# Mutating a minibinder against a polymer-forming cytoskeletal protein

The target is a polymer-forming cytoskeletal protein from Alphaproteobacteria.

Target sequence: MARPPFPPTPNAPPAPGGARPGAPGAAVAKKENDRRTLVVGRGISVQGTIQDAERLVVEGTVESSLINASELQIAQGGVFKGEVEVEDAELAGTIDGTLTVRGSLTIRSTGRLLGKAKCRRLKVEDGGQVTGQLEMITTPAAPAAAPATPPRPAAE

Starting binder: GHFHRVRYRGLRSAAEVRARLERLARRYRTDEDAIEAAVHLARIARGAEIDLEFEADEERGRQRLRMVIRRPTPEGVRVQENILRWERPQ

In silico complex, binder last:
């Protein structure tokens, strides 16, 4: 028999459905941590494009392009191959490919960066290795934006 | 004899993906971290329809999961495919 479960229910505001009996309360404790985080544990290899991940933790192996990420963490023994753009990255393992870090890149003592990287801020601990091209993003800080003015409502 | 393949199609949530994979883990002794990675991929892909193809090579102790994730967009369906590989836990 087909076993279609109920549709996914993210922690969005309650749908105005009205007639459903109350569902059991879900624990809220992990909502933020689970929403768009991918952890690839030791011994696991993941291949393919990864879309919309906000945070990626690599303890195993990932061969992919990563889109829309904010954080990349490659643990000791972890390997990332491919292309990635993030706000912040920490490397204790190996990245081979093209890495753009719009903010801070930290290369730990066991970290190895192969290929090409760009970052705004760089920290390399003693023992960290960079074998390839590393380019610093040196765009001067833009003046702090004035307090945000809400955008006008959409008009014709 | 020692090769097994299980398919699940049309899953709609990370919870469904977890339930199916935990059933497989009871039968084939599957790595818990592999289940977590697959569940994370499903959770990130909100609103998607997900097919799973699990394979177990008992002779080599290797397991594989193919995930096909179909996400509706205004322009049609965006398809994402991921292949996860690991060794069967001891």

All structures and outcomes here are computed predictions, untested by experiment.

## Glu16Gln + Asn82Ser

Binder Glu16, in helix 1, has no steady target contact, while Asn82, in strand 4, hydrogen-bonds to the backbone of target Thr49. Does Glu16Gln + Asn82Ser reduce affinity?

Yes, predicted affinity falls sharply, and the starting binder remains the parent. The mutant cannot be placed reliably on the target. The shorter serine is the likelier cause, though this pair cannot separate the two mutations.

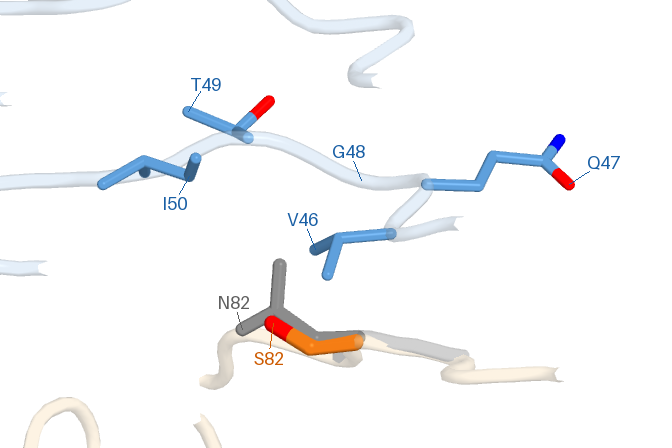
Asn82Ser overlaid on the parent's pose, with the old side chain gray, the new one orange and target Val46 to Ile50 blue. Throughout, dashed lines are the polar contacts of just the one model drawn; the discussion ignores those that don't recur across predictions.

## Trp86Leu

Binder Trp86, in strand 4, rests against target Ile44. Imagine a mutant differing from the parent only by Trp86Leu: how would its affinity compare?

It is predicted to be much lower, with no convincing bound arrangement. Leucine is also hydrophobic, so the broad surface of the tryptophan ring probably matters.

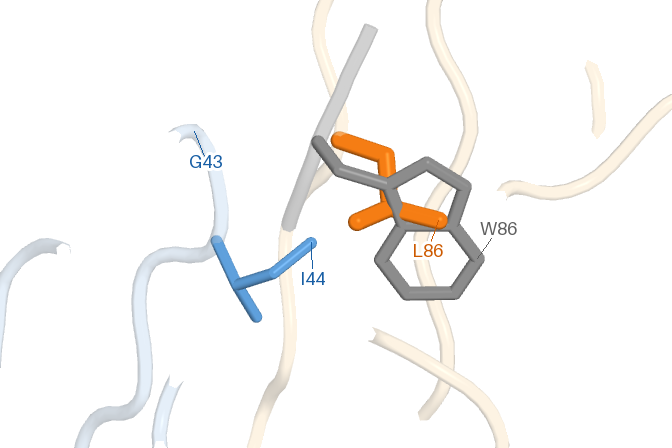
Trp86Leu overlaid on the parent's pose, beside target Gly43 and Ile44.

## Asp31Leu + Asp33Arg

Binder Asp31 and Asp33, in helix 2, both lie against target Ile44. If Asp31Leu + Asp33Arg were built, would it bind better than the parent?

Most likely, yes: predicted binding improves, and this mutant becomes the parent. Leu31 has no steady contact, and Arg33 only brushes target Arg42, Gly43 and Ile44. Removing carboxylates from beside a hydrophobic side chain may help, but neither mutation can be credited alone.

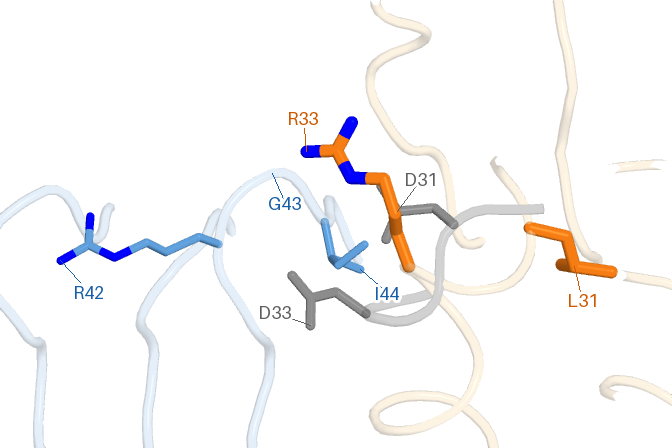
Asp31Leu + Asp33Arg near target Arg42, Gly43 and Ile44, with the old binder overlaid on the new pose.

## Arg85Thr

Binder Arg85, in strand 4, pairs its backbone with that of target Ser45. Could Arg85Thr cost the binder some grip?

No, the modelled grip tightens, and the mutation is carried forward. Thr85 keeps the backbone bond, and its β-branched side chain may stabilize the strand. Elsewhere, binder Arg33 settles against target Ile44 and binder Ile44 against target Leu38, although binder Arg46 approaches the like-charged target Arg35.

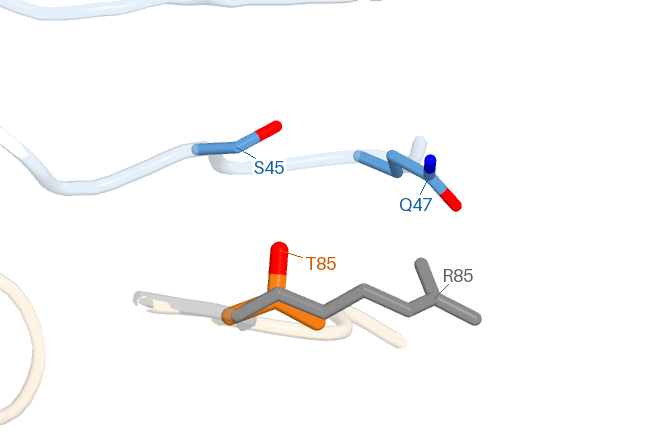
Arg85Thr with target Ser45 and Gln47.

## Arg33His + Arg78Phe

Binder Arg33 touches target Ile44, and binder Arg78, in strand 4, lies against target Gln51. Should Arg33His + Arg78Phe be considered a gain-of-binding mutant?

No, it is predicted to lose binding heavily. His33 only grazes target Ile44, while Phe78 still meets Gln51. Binder Arg46 moves away from target Arg35, without rescuing the mutant. Poorer packing at 33 or the loss of a polar, charged group at 78 could be responsible.

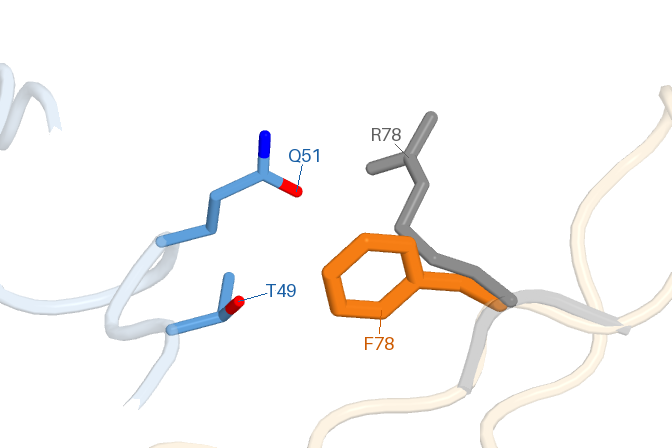
Arg78Phe near target Thr49 and Gln51, with the old binder overlaid on the new pose.

## Arg78Tyr

Here binder Arg78, which leans on target Gln51, changes alone. Does Arg78Tyr reduce affinity?

Yes, computed affinity decreases. Tyr78 hardly reaches Gln51, binder Asn82 loses a hydrogen bond to the backbone of target Gln47, and binder Arg46 again leaves target Arg35. A flexible, positive side chain seems to suit this polar patch better than a ring.

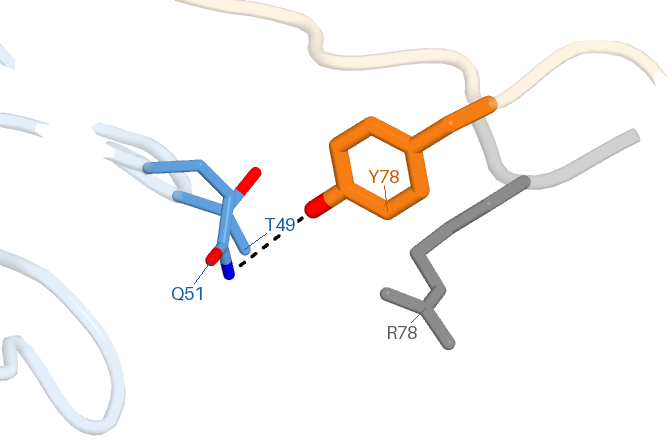
Arg78Tyr with target Thr49 and Gln51.

## Arg46Glu + Ile83Glu

Binder Arg46, in a loop, sits near the like charges of target Arg35 and Arg36. Binder Ile83, in strand 4, pairs backbones with target Gln47. Imagine the parent with only Arg46Glu + Ile83Glu added: how would its affinity compare?

Expected affinity is far lower. Glu46 finds no steady partner and Glu83 keeps the backbone bond, so the contacts do not explain the drop. One possibility is that glutamate supports the strand less well than isoleucine.

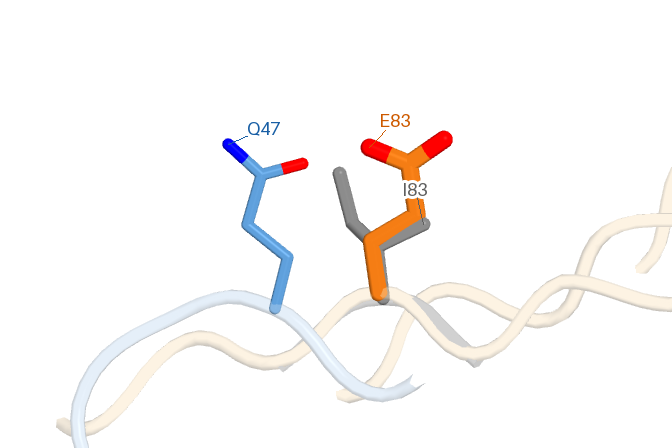
Ile83Glu with target Gln47.

## Arg43Glu + Glu87Tyr

Binder Arg43, in helix 2, grazes target Asp34 and Arg35, and binder Glu87, in strand 4, just reaches target Gly43. Assuming Arg43Glu + Glu87Tyr were built, would it beat the parent?

Most likely, yes: it is predicted to bind better and becomes the parent. Neither new residue holds a target contact, but binder Arg46 no longer sits near target Arg35. Less repulsion from the target's arginines may contribute, though that same separation also occurs in mutants that fare worse.

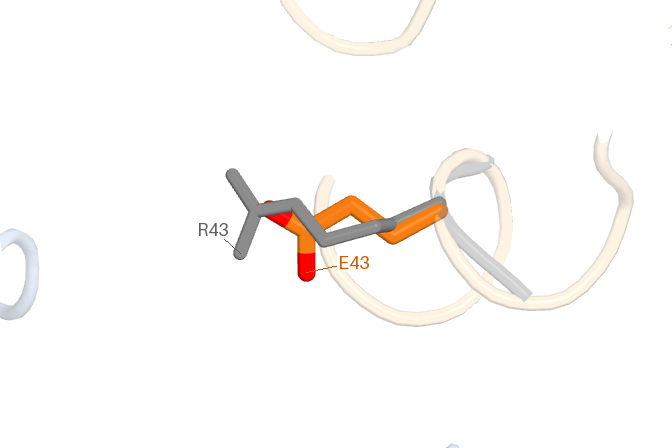
Arg43Glu, with the old binder overlaid on the new pose and no target residue close enough to draw.

## Leu84Lys

Binder Leu84, in strand 4, nestles against target Val46. Could Leu84Lys cost the binder some grip?

Yes, the predicted grip loosens greatly, and no dependable complex emerges. Burying a charge against valine is probably too costly.

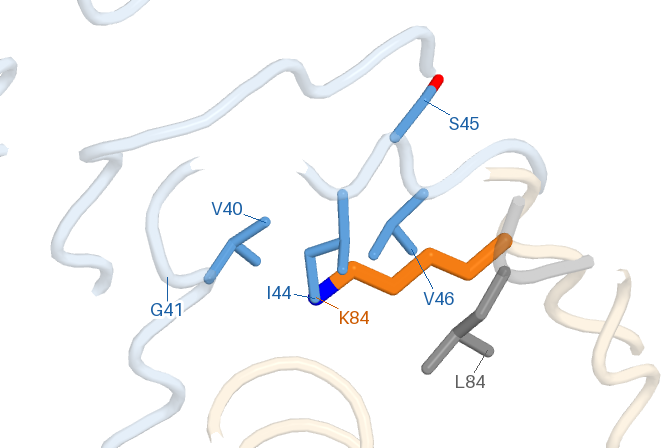
Leu84Lys overlaid on the parent's pose, near target Val40, Ile44 and Val46.

## Arg26Leu + Asn82Tyr

Binder Arg26, in helix 1, has no regular target partner, while Asn82 hydrogen-bonds to the backbone at target Gln47 and Thr49. Should Arg26Leu + Asn82Tyr count as a gain-of-binding mutant?

No, modelled binding is far weaker. Tyr82 keeps the Thr49 bond and touches target Ile50, but loses the Gln47 bond. Binder Gln80 also loses its bond to target Thr49, and binder Ile44 its packing with target Leu38. The bulky ring may disturb its neighbors' fit, though Arg26Leu could contribute.

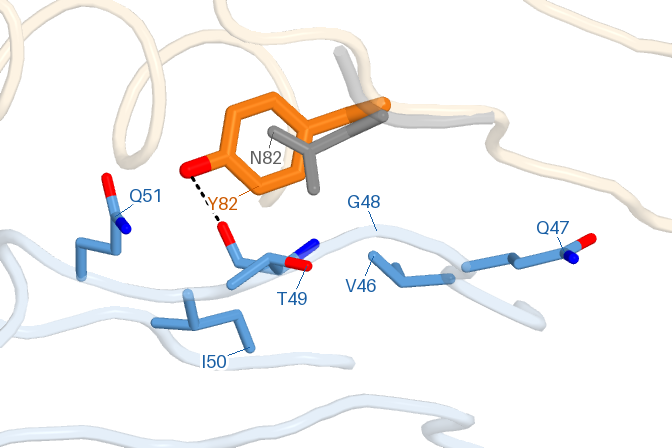
Asn82Tyr with target Val46 to Gln51.

## Arg18Lys + Arg71Glu

Binder Arg18, in helix 1, makes no lasting target contact. Binder Arg71, in strand 3, hydrogen-bonds to the backbone and side chain of target Gln51 and forms a salt bridge with target Asp52. Does Arg18Lys + Arg71Glu reduce affinity?

Yes, predicted affinity decreases. Glu71 now faces the negative Asp52, making repulsion a likely cause. Other contacts shift too: binder Arg78 slips off target Gln51, and binder Gln80 loses its bond to target Thr49 as binder Glu81 gains a backbone bond there.

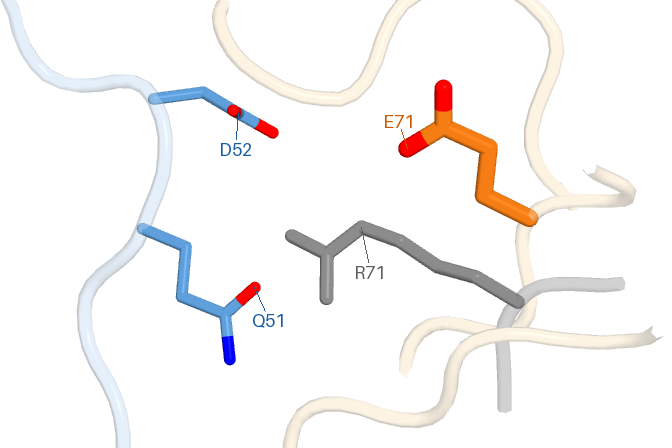
Arg71Glu with target Gln51 and Asp52.

## His40Phe

Binder His40, in helix 2, lies against target Leu38 and Val39 and hydrogen-bonds to the Val39 backbone. Imagine changing the parent only by His40Phe: how would affinity compare?

Computed affinity is much lower. Phe40 touches target Arg36, Thr37, Leu38 and Ala53, but its ring cannot make the hydrogen bond. Binder Leu41 and Ile44 both lose their packing with target Leu38. Histidine's polar anchor probably helps position the helix.

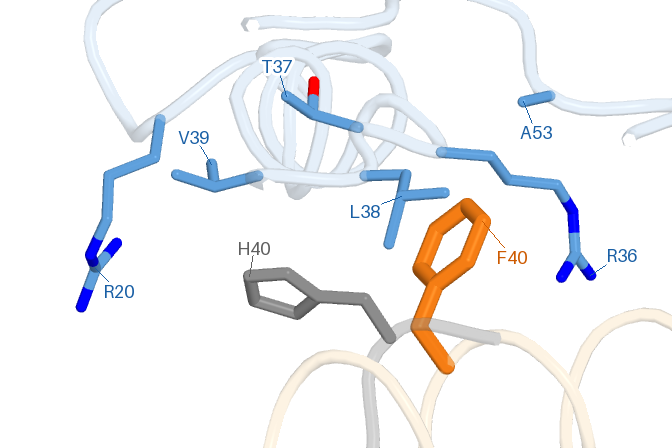
His40Phe with target Arg36 to Val39 and Ala53.

## Leu84Phe

Binder Leu84 makes a hydrophobic contact with target Val46. If Leu84Phe were built, would it outdo the parent?

Probably not; predicted binding falls far short. Phe84 reaches target Ile44 as well as Val46, but binder His40 loses its hold on target Val39, and binder Arg33 shifts from target Ile44 to the backbone of target Arg42. The larger ring seems to displace helix 2 contacts, suggesting that size matters here alongside hydrophobicity.

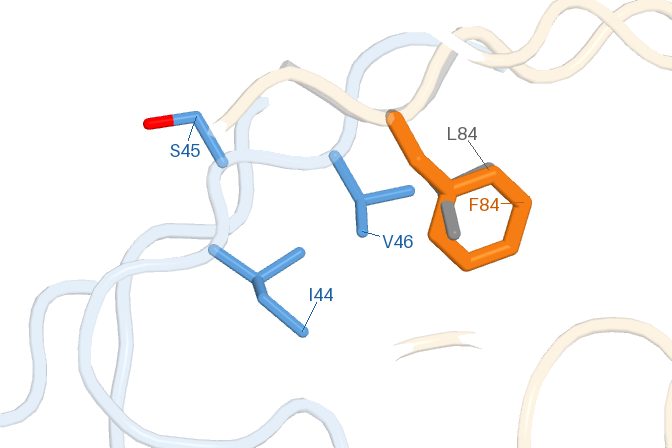
Leu84Phe with target Ile44, Ser45 and Val46.

## Asn82Ser

Binder Asn82 bridges the backbone groups of target Gln47 and Thr49. Could Asn82Ser alone cost the binder some grip?

Yes, the modelled grip loosens severely. Ser82 bonds only to Thr49, and binder Arg78 loses its packing with target Gln51. New contacts from binder Glu81 to target Thr49 and binder Leu84 to target Ile44 do not compensate. Serine is probably too short to bridge, which could also explain Glu16Gln + Asn82Ser.

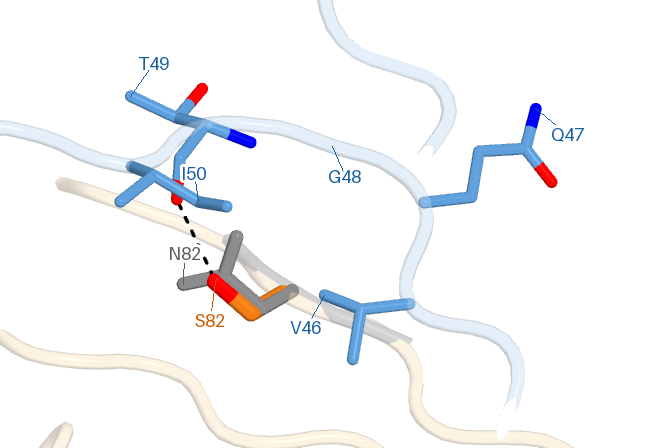
Asn82Ser with target Val46 to Ile50.

## Arg71Leu + Arg78Lys

In this parent, binder Arg71 and Arg78 each hydrogen-bond to target Gln51 and form a salt bridge with target Asp52. Should Arg71Leu + Arg78Lys be considered a gain-of-binding mutant?

No, it is expected to lose binding. Leu71 has no steady contact, and Lys78 keeps only the salt bridge. Charge alone apparently cannot replace the arginines' hydrogen-bond network.

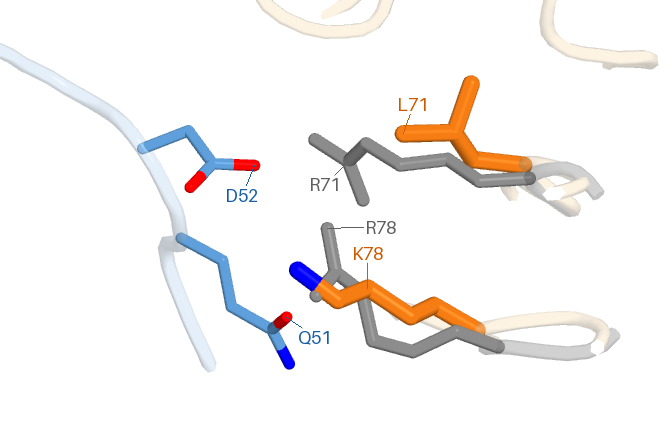
Arg71Leu + Arg78Lys near target Gln51 and Asp52, with the old binder overlaid on the new pose.

## Gln80Thr + Asn82Thr

Binder Gln80, in strand 4, touches target Thr49 and Gln51 and bonds to the Thr49 backbone, while binder Asn82 bridges target Gln47 and Thr49. Does Gln80Thr + Asn82Thr reduce affinity?

Yes, predicted affinity drops steeply. Thr80 merely skims Gln51, and Thr82 bonds only to Thr49. Binder Glu81 gains a backbone bond to target Thr49, while binder Arg33 loses its packing with target Ile44. Threonine favors strands but probably lacks the reach of these amides.

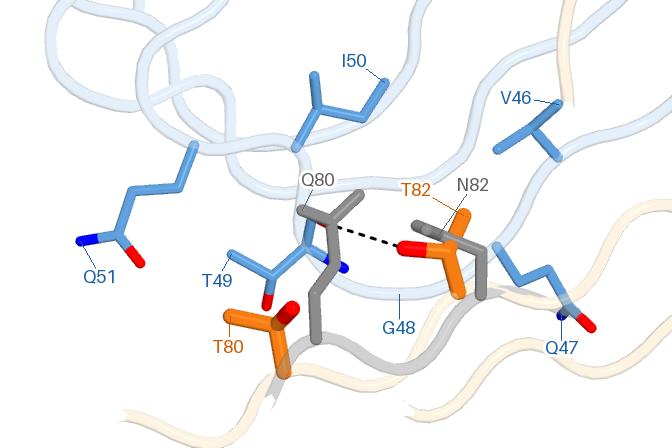
Gln80Thr + Asn82Thr with target Val46 to Gln51.

## Asp31Leu + Asp33Arg + Arg43Glu + Arg85Thr + Glu87Tyr

The best design carries these mutations. Its complex is modelled with confidence, and its predicted binding is far better than the starting binder's.

Final binder: GHFHRVRYRGLRSAAEVRARLERLARRYRTLERAIEAAVHLAEIARGAEIDLEFEADEERGRQRLRMVIRRPTPEGVRVQENILTWYRPQ

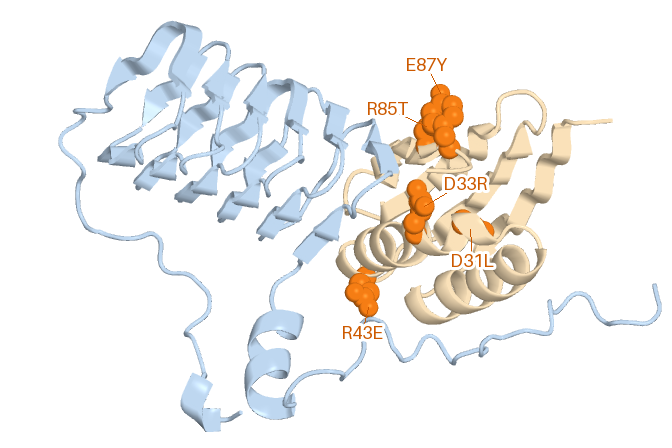
The final complex, with the target pale blue, the binder pale orange and the mutated side chains as orange spheres.

## What this target wants from a binder

The predictions favor a binder strand that pairs with the backbone of target Ser45 and Gln47, using β-branched Thr85 and Ile83. Along it, they favor a medium-sized aliphatic Leu84 against target Val46, a broad aromatic Trp86 against target Ile44, and the amides Gln80 and Asn82 reaching the target backbone.

In binder helix 2, they favor His40 bonded to the backbone of target Val39, with hydrophobic Leu41 and Ile44 covering target Leu38. Binder Arg71 and Arg78 supply the hydrogen bonds and positive charge that suit target Gln51 and Asp52.

They disfavor lysine or extra bulk at binder position 84, leucine at 86, replacing the amide at 82, phenylalanine at 40, rings at 78 and probably an acid at 71. The predicted gains leave those anchors intact and come from threonine at 85 and from paired changes at the rim, including removal of the aspartates beside target Ile44.